An antibody Fv against a RelE/StbE-family toxin

The binder covers a face of the target where two helices lie beside a strand, so greasy side chains sit among many lysines and arginines and a few acids. The target is a type II toxin-antitoxin system mRNA interferase toxin of the RelE/StbE family, from Methanobacterium, and the sequence may be one domain of it. Computed models and interface scores, not laboratory measurements, supply every structure and every verdict on binding here.

Target sequence: MTFFLDVSDEAKHRLRKLKKKDPELTKRILKKFDLIIKNPYHYEVLKGDLHDARKAPVGDKYRIIFDIHEDEKSVIILLFGHRKDIYTKNELFKAFQKSKKRR

Starting antibody, heavy-chain and light-chain variable domains: VH: EVQLVESGGGLVQPGGSLRLSCAASGYFLFFLLVHWVRQAPGKGLEWVGYNNFLNGETNYNEKFKGRFTISSDKSKNTAYLQMNSLRAEDTAVYYCSRLDILERKYYWGQGTLVTVSS VL: DIQMTQSPSSLSASVGDRVTITCRASQAIFKRLAWYQQKPGKAPKLLIYSASNLNTGVPSRFSGSGSGTDFTLTISSLQPEDFATYYCQEESIDSLTFGQGTKVEIK

Predicted structure:
Amino acid sequence: MTFFLDVSDEAKHRLRKLKKKDPELTKRILKKFDLIIKNPYHYEVLKGDLHDARKAPVGDKYRIIFDIHEDEKSVIILLFGHRKDIYTKNELFKAFQKSKKRR
Amino acid sequence: EVQLVESGGGLVQPGGSLRLSCAASGYFLFFLLVHWVRQAPGKGLEWVGYNNFLNGETNYNEKFKGRFTISSDKSKNTAYLQMNSLRAEDTAVYYCSRLDILERKYYWGQGTLVTVSS
Amino acid sequence: DIQMTQSPSSLSASVGDRVTITCRASQAIFKRLAWYQQKPGKAPKLLIYSASNLNTGVPSRFSGSGSGTDFTLTISSLQPEDFATYYCQEESIDSLTFGQGTKVEIK
């Protein structure tokens, strides 16, 4: 079952910058988006301030963080970034709060 | 900026075959899907199907299943619509349309005319 | 499959009139609705996406509203260049479904 794909403003901004700097990583992220929307519940649920959001790996170093809106059958890509620092980014929490308000 | 150009339209007899092309110029990394849409003279817009450039996945309007095949060639940034067993009612302008997944909006080509007539 | 029904199929109006076109989906599509303008011999031109977002370069007299199953395109003050056929489109990733069109004629 394929979910609809939405991308947060924060993630859009990062993707536009990334496509110029690293097109190959951008392609890998887009391929992971396709996998996520086909089986979003496969991926690990986060805890704490990001509870119910999920993470998907892109190689060893990168993570995609997303939210699921079951009633709309939508995946909301919140942000992506390096695994060492993405969980502390204000952009991620901003995107998550917007996503929760839309529910 | 981003341009889509359809080509390959023309006159063909009933029962014949034709392959349409949709070439993209510009940077299309975020343009995951290509859709084909047709419009018969004086009629509305009718979805034909899509191809996913990343994984090759396709889906078709049931009306065309078995007669039409949508494919793509990543190296040429080009999508194709193969039409077989053509009928007079397949006469239409055929458009390609590609979704920008970031902005959630579709870009359209100019269309190419297919005429199926004896 | 989702069916999209537009109303009216055609209308005539004078320059300056407020014009309203509606689109109804057979099941909930949330805000996944686009509006297009098409003039004879031309490709469809995107006006509104995601129900209410005005596309770049589209005059502010165009607006969209609605969510769920009922959607409206409004032209606040009809201009001579707005004579065209208007289509709604469901924005599913898996398929595109169009309404049958609404022809707007200028008196």

Antibody residues are numbered sequentially along each chain. At the start, heavy-chain L29 and F30 in CDR-H1 lay on the target's helices around K19, T26 and L30. In CDR-H2, heavy-chain N55 hydrogen-bonded to the target's D34 and heavy-chain E57 paired with its K38. In CDR-H3, heavy-chain L102, E103 and R104 met the target's K12, R16 and D6. The light chain reached the target's F4, L5, D71, E72 and S74. Each round below changed the working design, the best found up to that point.

Round 1. The mutations were heavy-chain N55D and E57W in CDR-H2 and R104V in CDR-H3. Together they were predicted to be destabilizing for binding, so the starting antibody remained the working design. N55 had hydrogen-bonded to the target's D34; D55 put a second negative charge beside it, though it also paired with the target's K38. W57 lost E57's salt bridge to that lysine and found no steady contact, while V104 gave up R104's salt bridge to the target's D6. Lost charge pairing probably contributed, but the three changes cannot be separated.

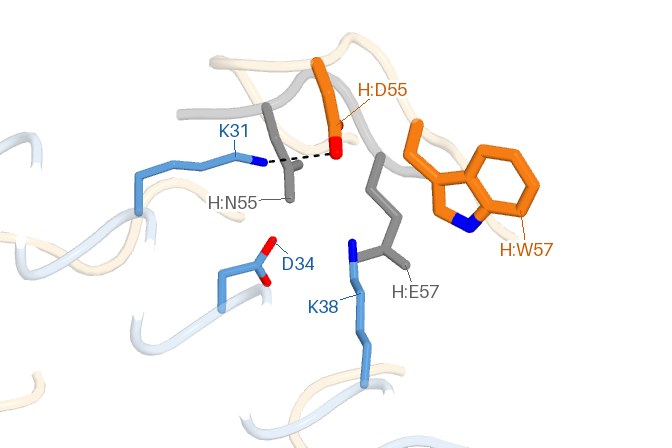
Heavy-chain N55D and E57W near the target's K31, D34 and K38, with the old binder laid onto the new pose; old side chains are gray, new ones orange and target residues blue. Throughout, dashed lines are the polar contacts of just the one model drawn; a bond that most other predictions lack is treated as absent in the text.

Round 2. Heavy-chain L33Y, in CDR-H1, was paired with light-chain R32H, in CDR-L1. The affinity predicted for the pair exceeded that of the working design, and both mutations were carried forward. L33 had made no steady contact, whereas Y33 hydrogen-bonded to the target's D34. H32 gave up R32's salt bridge to the target's D6 but stayed against F4 and kept the hydrogen bond to S74, adding one to the backbone of E72. A polar group facing D34 is a likely source of the gain, though this round alone cannot apportion it.

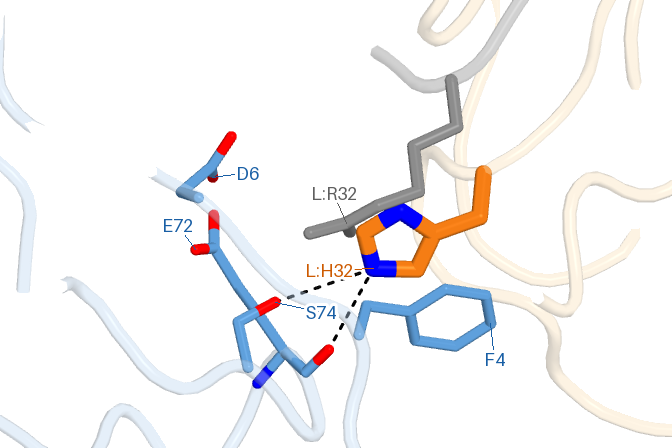
Light-chain R32H beside the target's F4, D6, E72 and S74.

Round 3. Two light-chain mutations came next, F30G in CDR-L1 and I93V in CDR-L3. With them in place, the working design was predicted to be matched, not beaten, as a binder of the target, and it was retained. F30 had covered the target's D71, E72 and K73; G30 only grazed E72. I93 had rested on the target's I37, and the smaller V93 made just light contact there and with T2 and L5. New contacts from heavy-chain F30 to T26, light-chain I29 to F4 and light-chain D94 to T2 may have offset the loss.

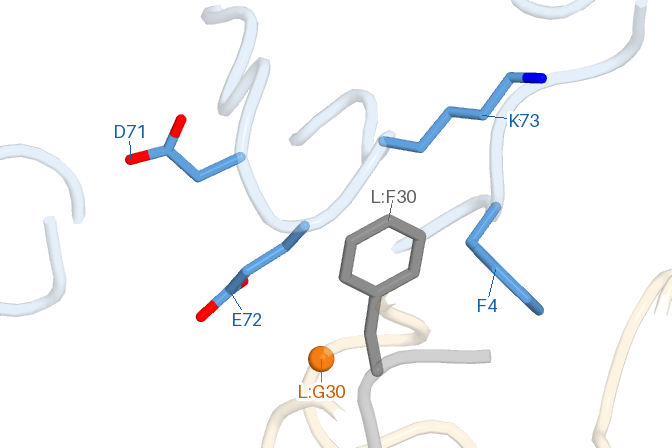
Light-chain F30G near the target's F4, D71, E72 and K73.

Round 4. Heavy-chain E103Y, in CDR-H3, was combined with light-chain S92M, in CDR-L3. Once both were introduced, the interaction was expected to weaken, and the working design stood. E103 had formed salt bridges with the target's K12 and R16; Y103 kept only a hydrogen bond to R16. S92 had touched the target's M1 and F4 lightly, and M92 held neither steadily. Replacing an acid with a neutral side chain between two basic residues is a plausible cause, although S92M may have played a part.

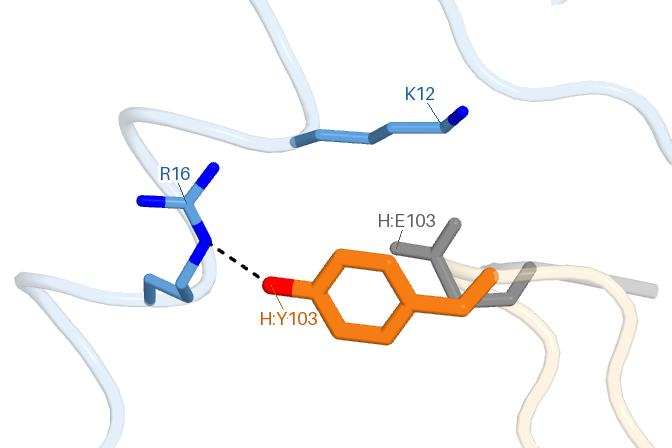
Heavy-chain E103Y beside the target's K12 and R16.

Round 5. The only mutation was heavy-chain N52D, in CDR-H2. It was predicted to be destabilizing for binding and was not kept. N52 had hydrogen-bonded to the target's D34. D52 instead set like charges close together, and its new salt bridge to the target's K38 apparently did not make up for that. Heavy-chain L54 also lost its contact with the target's L30. Repulsion between the two acids is the simplest reading.

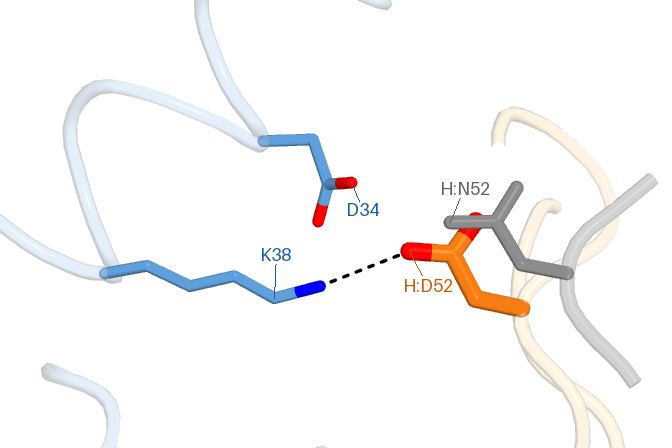
Heavy-chain N52D near the target's D34 and K38.

Round 6. Light-chain F30G, in CDR-L1, was now tried alone. Its predicted affinity equaled that of the working design, which stayed unchanged. As before, the contacts with the target's D71, E72 and K73 shrank to a light touch on E72, and light-chain H32 lost its hydrogen bond to that residue's backbone. Heavy-chain F30 again reached T26, light-chain I29 reached F4 and light-chain D94 reached T2. The phenyl ring at this edge of the interface therefore seems dispensable, perhaps because neighboring residues compensate.

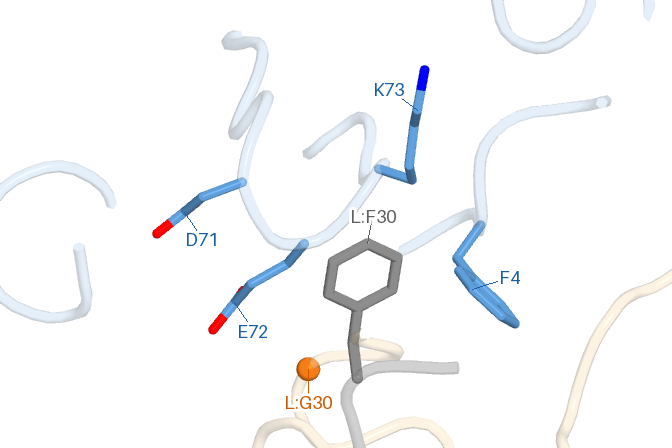
Light-chain F30G, as a single mutation, near the target's F4, D71, E72 and K73.

Round 7. Light-chain D94E, in CDR-L3, lengthened an acidic side chain by one carbon. With this mutation, the working design was predicted to be matched as a binder, so nothing was carried forward. D94 had hydrogen-bonded to the target's T2; E94 kept that bond and added side-chain contact with the same threonine. Since charge and hydrogen bond both survived, the even result is unsurprising.

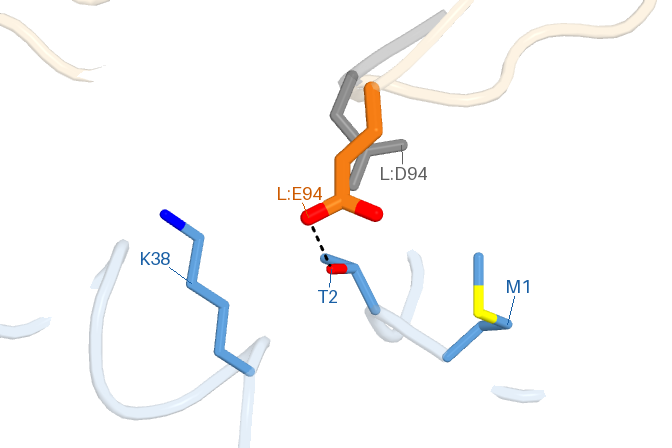
Light-chain D94E near the target's M1, T2 and K38.

Round 8. This round joined heavy-chain Y27D in CDR-H1, heavy-chain L54M in CDR-H2 and light-chain I93E in CDR-L3. Once all three were introduced, the predicted interaction persisted essentially unaltered, and the working design was kept. D27 still touched the target's K19 and gained a salt bridge to it. M54 exchanged L54's contact with the target's L30 for one with K27, while holding K31. E93 only skimmed the target's F3, F4 and I37, where I93 had lain firmly on I37. The new charge pair at K19 may have balanced the weaker light-chain contact.

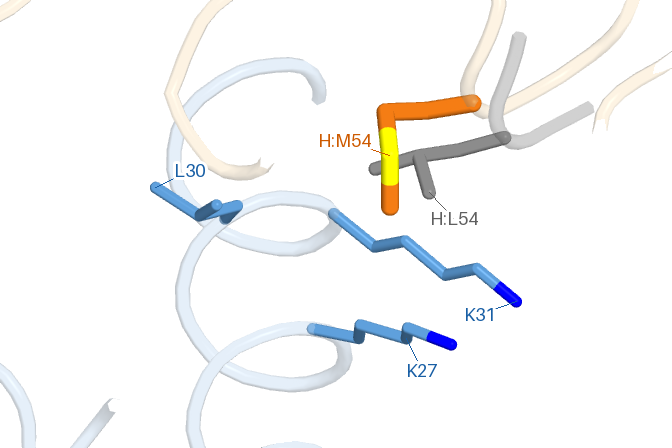
Heavy-chain L54M near the target's K27, L30 and K31.

Round 9. Heavy-chain Y33N, in CDR-H1, was the sole mutation. It was predicted to be destabilizing for binding, and Y33 stayed. Y33 had hydrogen-bonded to the target's D34, but N33 made no steady contact with the target. Asparagine is polar too, so the likely shortfall is size: the shorter side chain did not hold the acid.

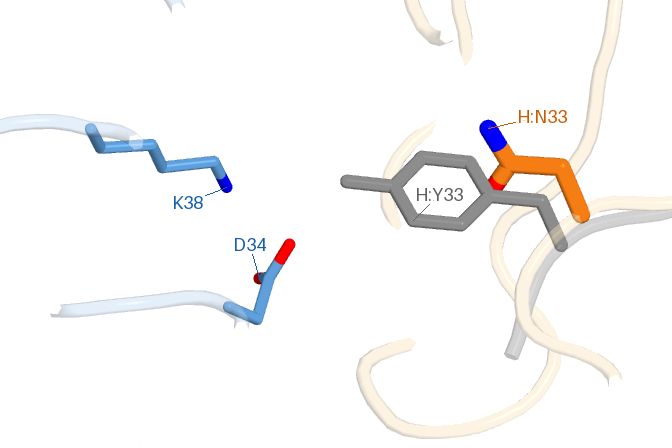
Heavy-chain Y33N near the target's D34 and K38.

Round 10. Neighboring CDR-H3 residues changed together, as heavy-chain L102A and E103L. The affinity predicted for the pair trailed that of the working design, which was retained. L102 had rested on the target's V7 and L15, with a backbone hydrogen bond to K12; A102 kept only L15. L103 lost E103's salt bridges to the target's K12 and R16 and merely brushed R16. Less greasy surface and a missing negative charge are both plausible causes, and the round does not separate them.

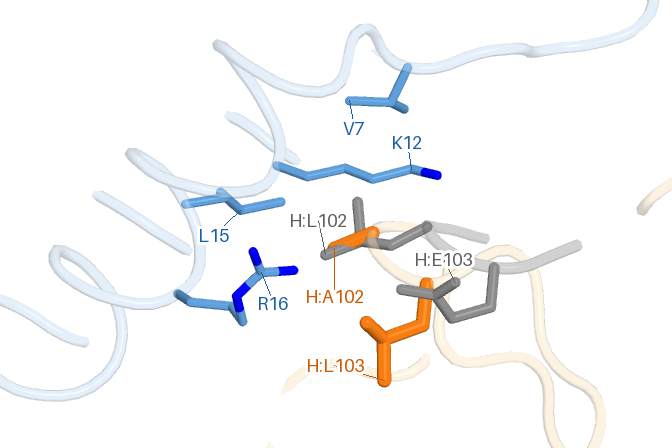
Heavy-chain L102A and E103L near the target's V7, K12, L15 and R16.

Round 11. The mutations were heavy-chain L29Y in CDR-H1, heavy-chain I101R in CDR-H3 and light-chain E91Y in CDR-L3. If all three went ahead, the working design was predicted to be much the better binder, and it remained in place. L29 had lain against the target's K19, P23 and K27, I101 against its L5, and E91 only lightly against F4. The model of the variant did not settle on a reliable arrangement, so its new contacts cannot be read. Putting arginine's charge where I101 met a greasy leucine may have hurt, but the contacts cannot settle the cause.

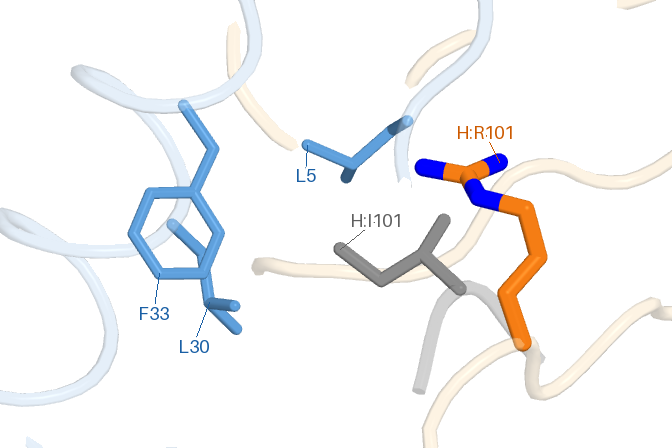
Heavy-chain I101R near the target's L5, L30 and F33, with the variant laid onto the earlier design's pose.

Round 12. Heavy-chain L32P, in CDR-H1, was made alone. Once it was introduced, the interaction was predicted to strengthen, and P32 entered the working design. L32 had touched the target's L30, while P32 itself made no steady contact. Its neighbors moved instead: the backbone of heavy-chain F28 hydrogen-bonded to the target's K19, L29 reached L15 and F31 reached L5, while F30 lost L15 and K19. Proline restricts the backbone, so it probably helped by reshaping the loop.

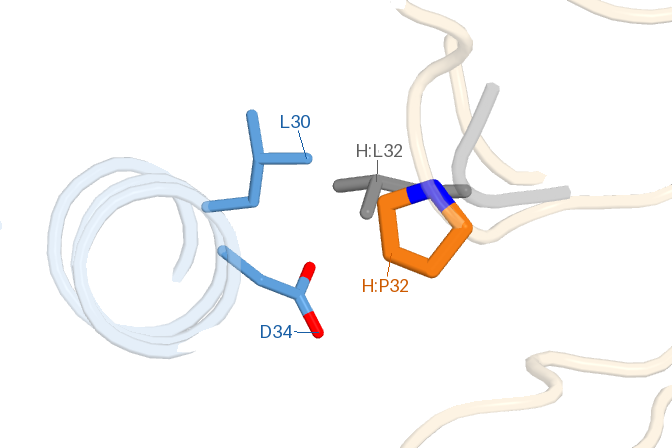
Heavy-chain L32P near the target's L30 and D34.

Round 13. Heavy-chain L102P, in CDR-H3, was joined by light-chain S50Y, in CDR-L2, and D94N, in CDR-L3. The set was predicted to be strongly destabilizing for binding, and the working design was kept. P102 retained the backbone hydrogen bond to the target's K12 but traded contacts with K12 and R16 for L5 and V7. Y50 gained a hydrogen bond to the target's R102, and N94 kept the one to T2. The whole pose shifted, however, and heavy-chain L29 and F31 lost contacts with the target's L15, D34 and I37. Proline's stiffness in CDR-H3 may have forced the shift, though three mutations were involved.

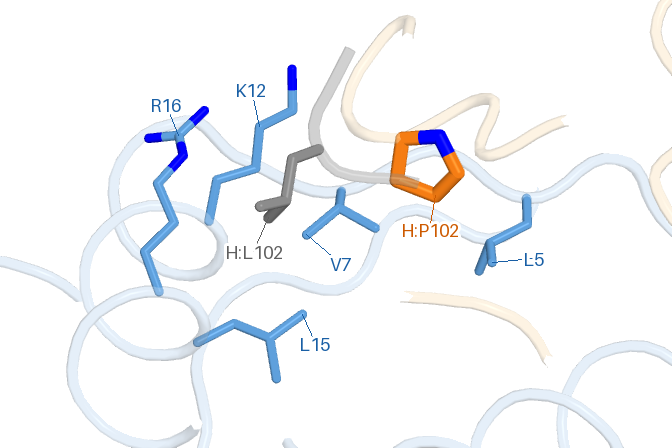
Heavy-chain L102P near the target's L5, V7, K12, L15 and R16.

Round 14. Three heavy-chain leucines were replaced, by L29M in CDR-H1, L54F in CDR-H2 and L102F in CDR-H3. The predicted affinity of the trio equaled that of the working design, which did not change. M29 gave up the target's L15 for K19 and T26 while holding L30. F54 spread from K31 to K27 and L30, and F102 added L15 while keeping K12 and R16. All three replacements remained greasy, which probably explains why so little changed.

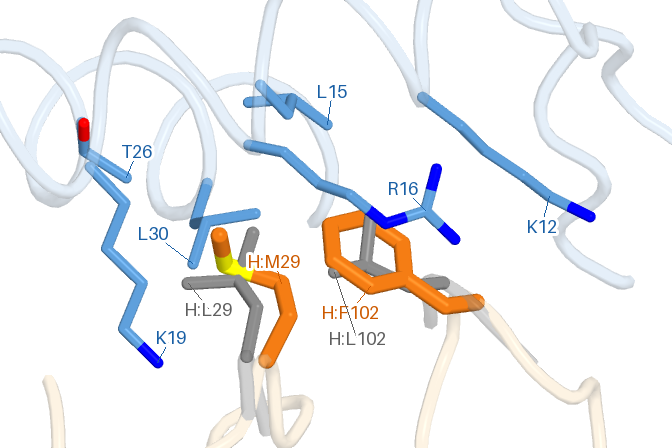
Heavy-chain L102F and L29M near the target's K12, L15, R16, K19, T26 and L30.

Round 15. Heavy-chain Y27G and F31P, both in CDR-H1, were combined with light-chain D94Q, in CDR-L3. If they went ahead, the working design was predicted to be the better binder, so it was retained. Y27 had hydrogen-bonded to the backbone of the target's R16 and covered K19 and K20; G27 held nothing steadily. F31 had filled the space among the target's L5, F33, D34 and I37, and P31 left it. Q94 kept its hold on T2. The pose shifted, and Y33 lost its hydrogen bond to the target's K38. Losing two aromatic side chains is the likeliest reason.

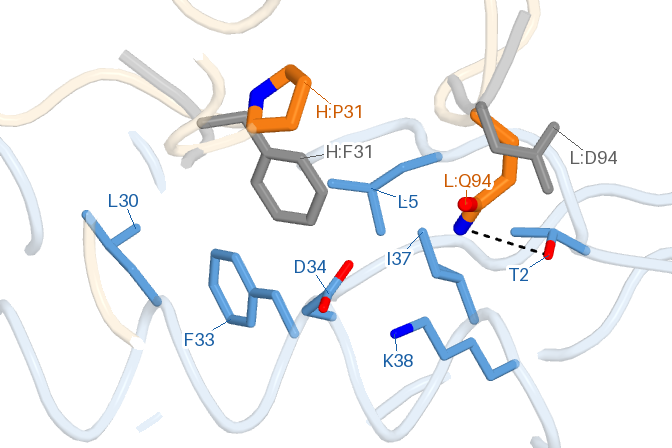
Heavy-chain F31P and light-chain D94Q near the target's T2, L5, L30, F33, D34, I37 and K38.

Round 16. The mutations were heavy-chain N55T in CDR-H2, heavy-chain L99Y in CDR-H3 and light-chain S95I in CDR-L3. Once they were introduced, the interaction was predicted to strengthen, and all three were carried forward. N55 had only brushed the target's D34, whereas T55 lay against K31. Y99 gained a faint touch on L5, and position 95 had no steady contact before or after. Heavy-chain P32 now met the target's L30, and light-chain I93 met L5. These modest contacts do not fully explain the gain or show which mutation produced it.

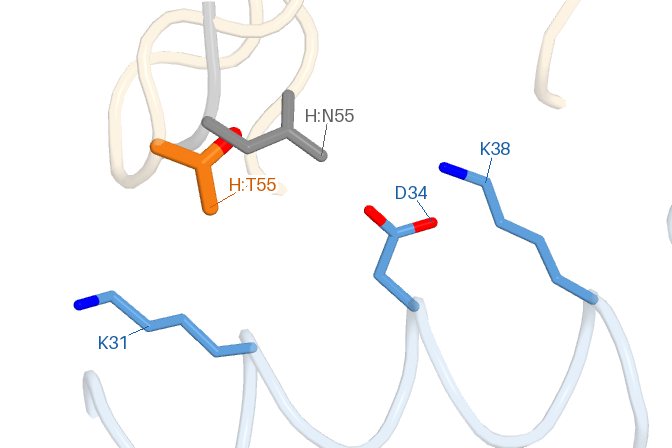
Heavy-chain N55T near the target's K31, D34 and K38.

Round 17. Heavy-chain P32I, in CDR-H1, was paired with light-chain I93L, in CDR-L3. Together they were predicted to be destabilizing for binding, and neither was kept. I32 still touched the target's L30, and L93 held L5 but lost I37. Around position 32, the backbone hydrogen bond from F28 to the target's K19 disappeared, as did the contacts of L29 with L15 and F31 with L5. That reverses the rearrangement seen when P32 arrived, so losing proline's restraint is a reasonable explanation, with some doubt left by I93L.

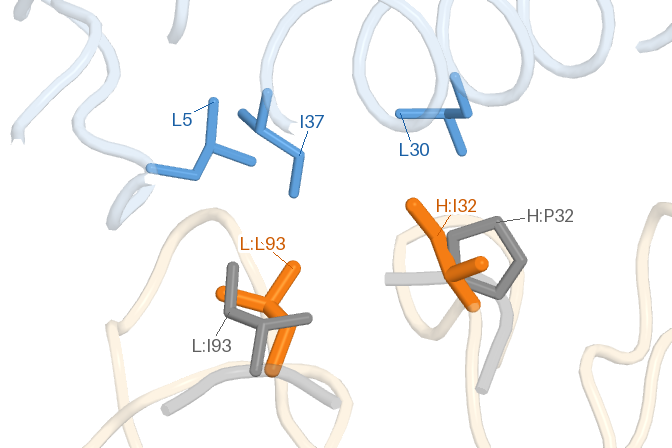
Light-chain I93L and heavy-chain P32I near the target's L5, L30 and I37.

The best design overall was the one that emerged from round 16. It carries heavy-chain L32P, L33Y, N55T and L99Y with light-chain R32H and S95I, and is predicted to bind far better than the starting antibody.

Final design, heavy-chain and light-chain variable domains: VH: EVQLVESGGGLVQPGGSLRLSCAASGYFLFFPYVHWVRQAPGKGLEWVGYNNFLTGETNYNEKFKGRFTISSDKSKNTAYLQMNSLRAEDTAVYYCSRYDILERKYYWGQGTLVTVSS VL: DIQMTQSPSSLSASVGDRVTITCRASQAIFKHLAWYQQKPGKAPKLLIYSASNLNTGVPSRFSGSGSGTDFTLTISSLQPEDFATYYCQEESIDILTFGQGTKVEIK

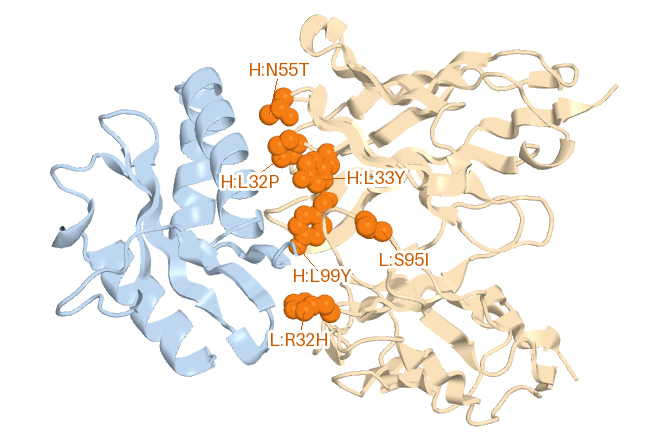
The whole final complex, with the target pale blue, the binder pale orange and the side chains that differ from the start shown as orange spheres.

What the predictions favor for this target is a shaped, greasy CDR-H1 flanked by well-placed polar and charged groups. Heavy-chain position 32 favors proline, less for its own contacts than for how its neighbors then sit. Position 31 appears to need a large aromatic side chain among the target's L5, F33, D34 and I37, though its loss was tested only alongside other changes. Position 33 wants tyrosine, which reaches the target's D34 and K38; asparagine fell short.

In CDR-H2, position 52 should stay a neutral hydrogen-bonding residue facing D34, since aspartate alone was predicted to cost affinity. E57 sits near the same acid but pairs with K38, so it seems worth keeping. Position 54 tolerates leucine, methionine or phenylalanine over K27 and K31, at least in the combinations tried.

In CDR-H3, position 102 suits a bulky greasy side chain near K12 and R16. Alanine and proline appeared only in sets that did worse. An acid at 103 and arginine at 104, opposite the target's D6, also look preferable, but their replacements were never isolated, and E103 makes no clear contact in the final model.

The light chain is more forgiving. H32 holds F4 and S74, an acid at 94 holds T2, and F30 can be trimmed to glycine with little predicted change. The main things to avoid are a new acid facing D34, proline at heavy-chain 102 and the loss of proline at heavy-chain 32.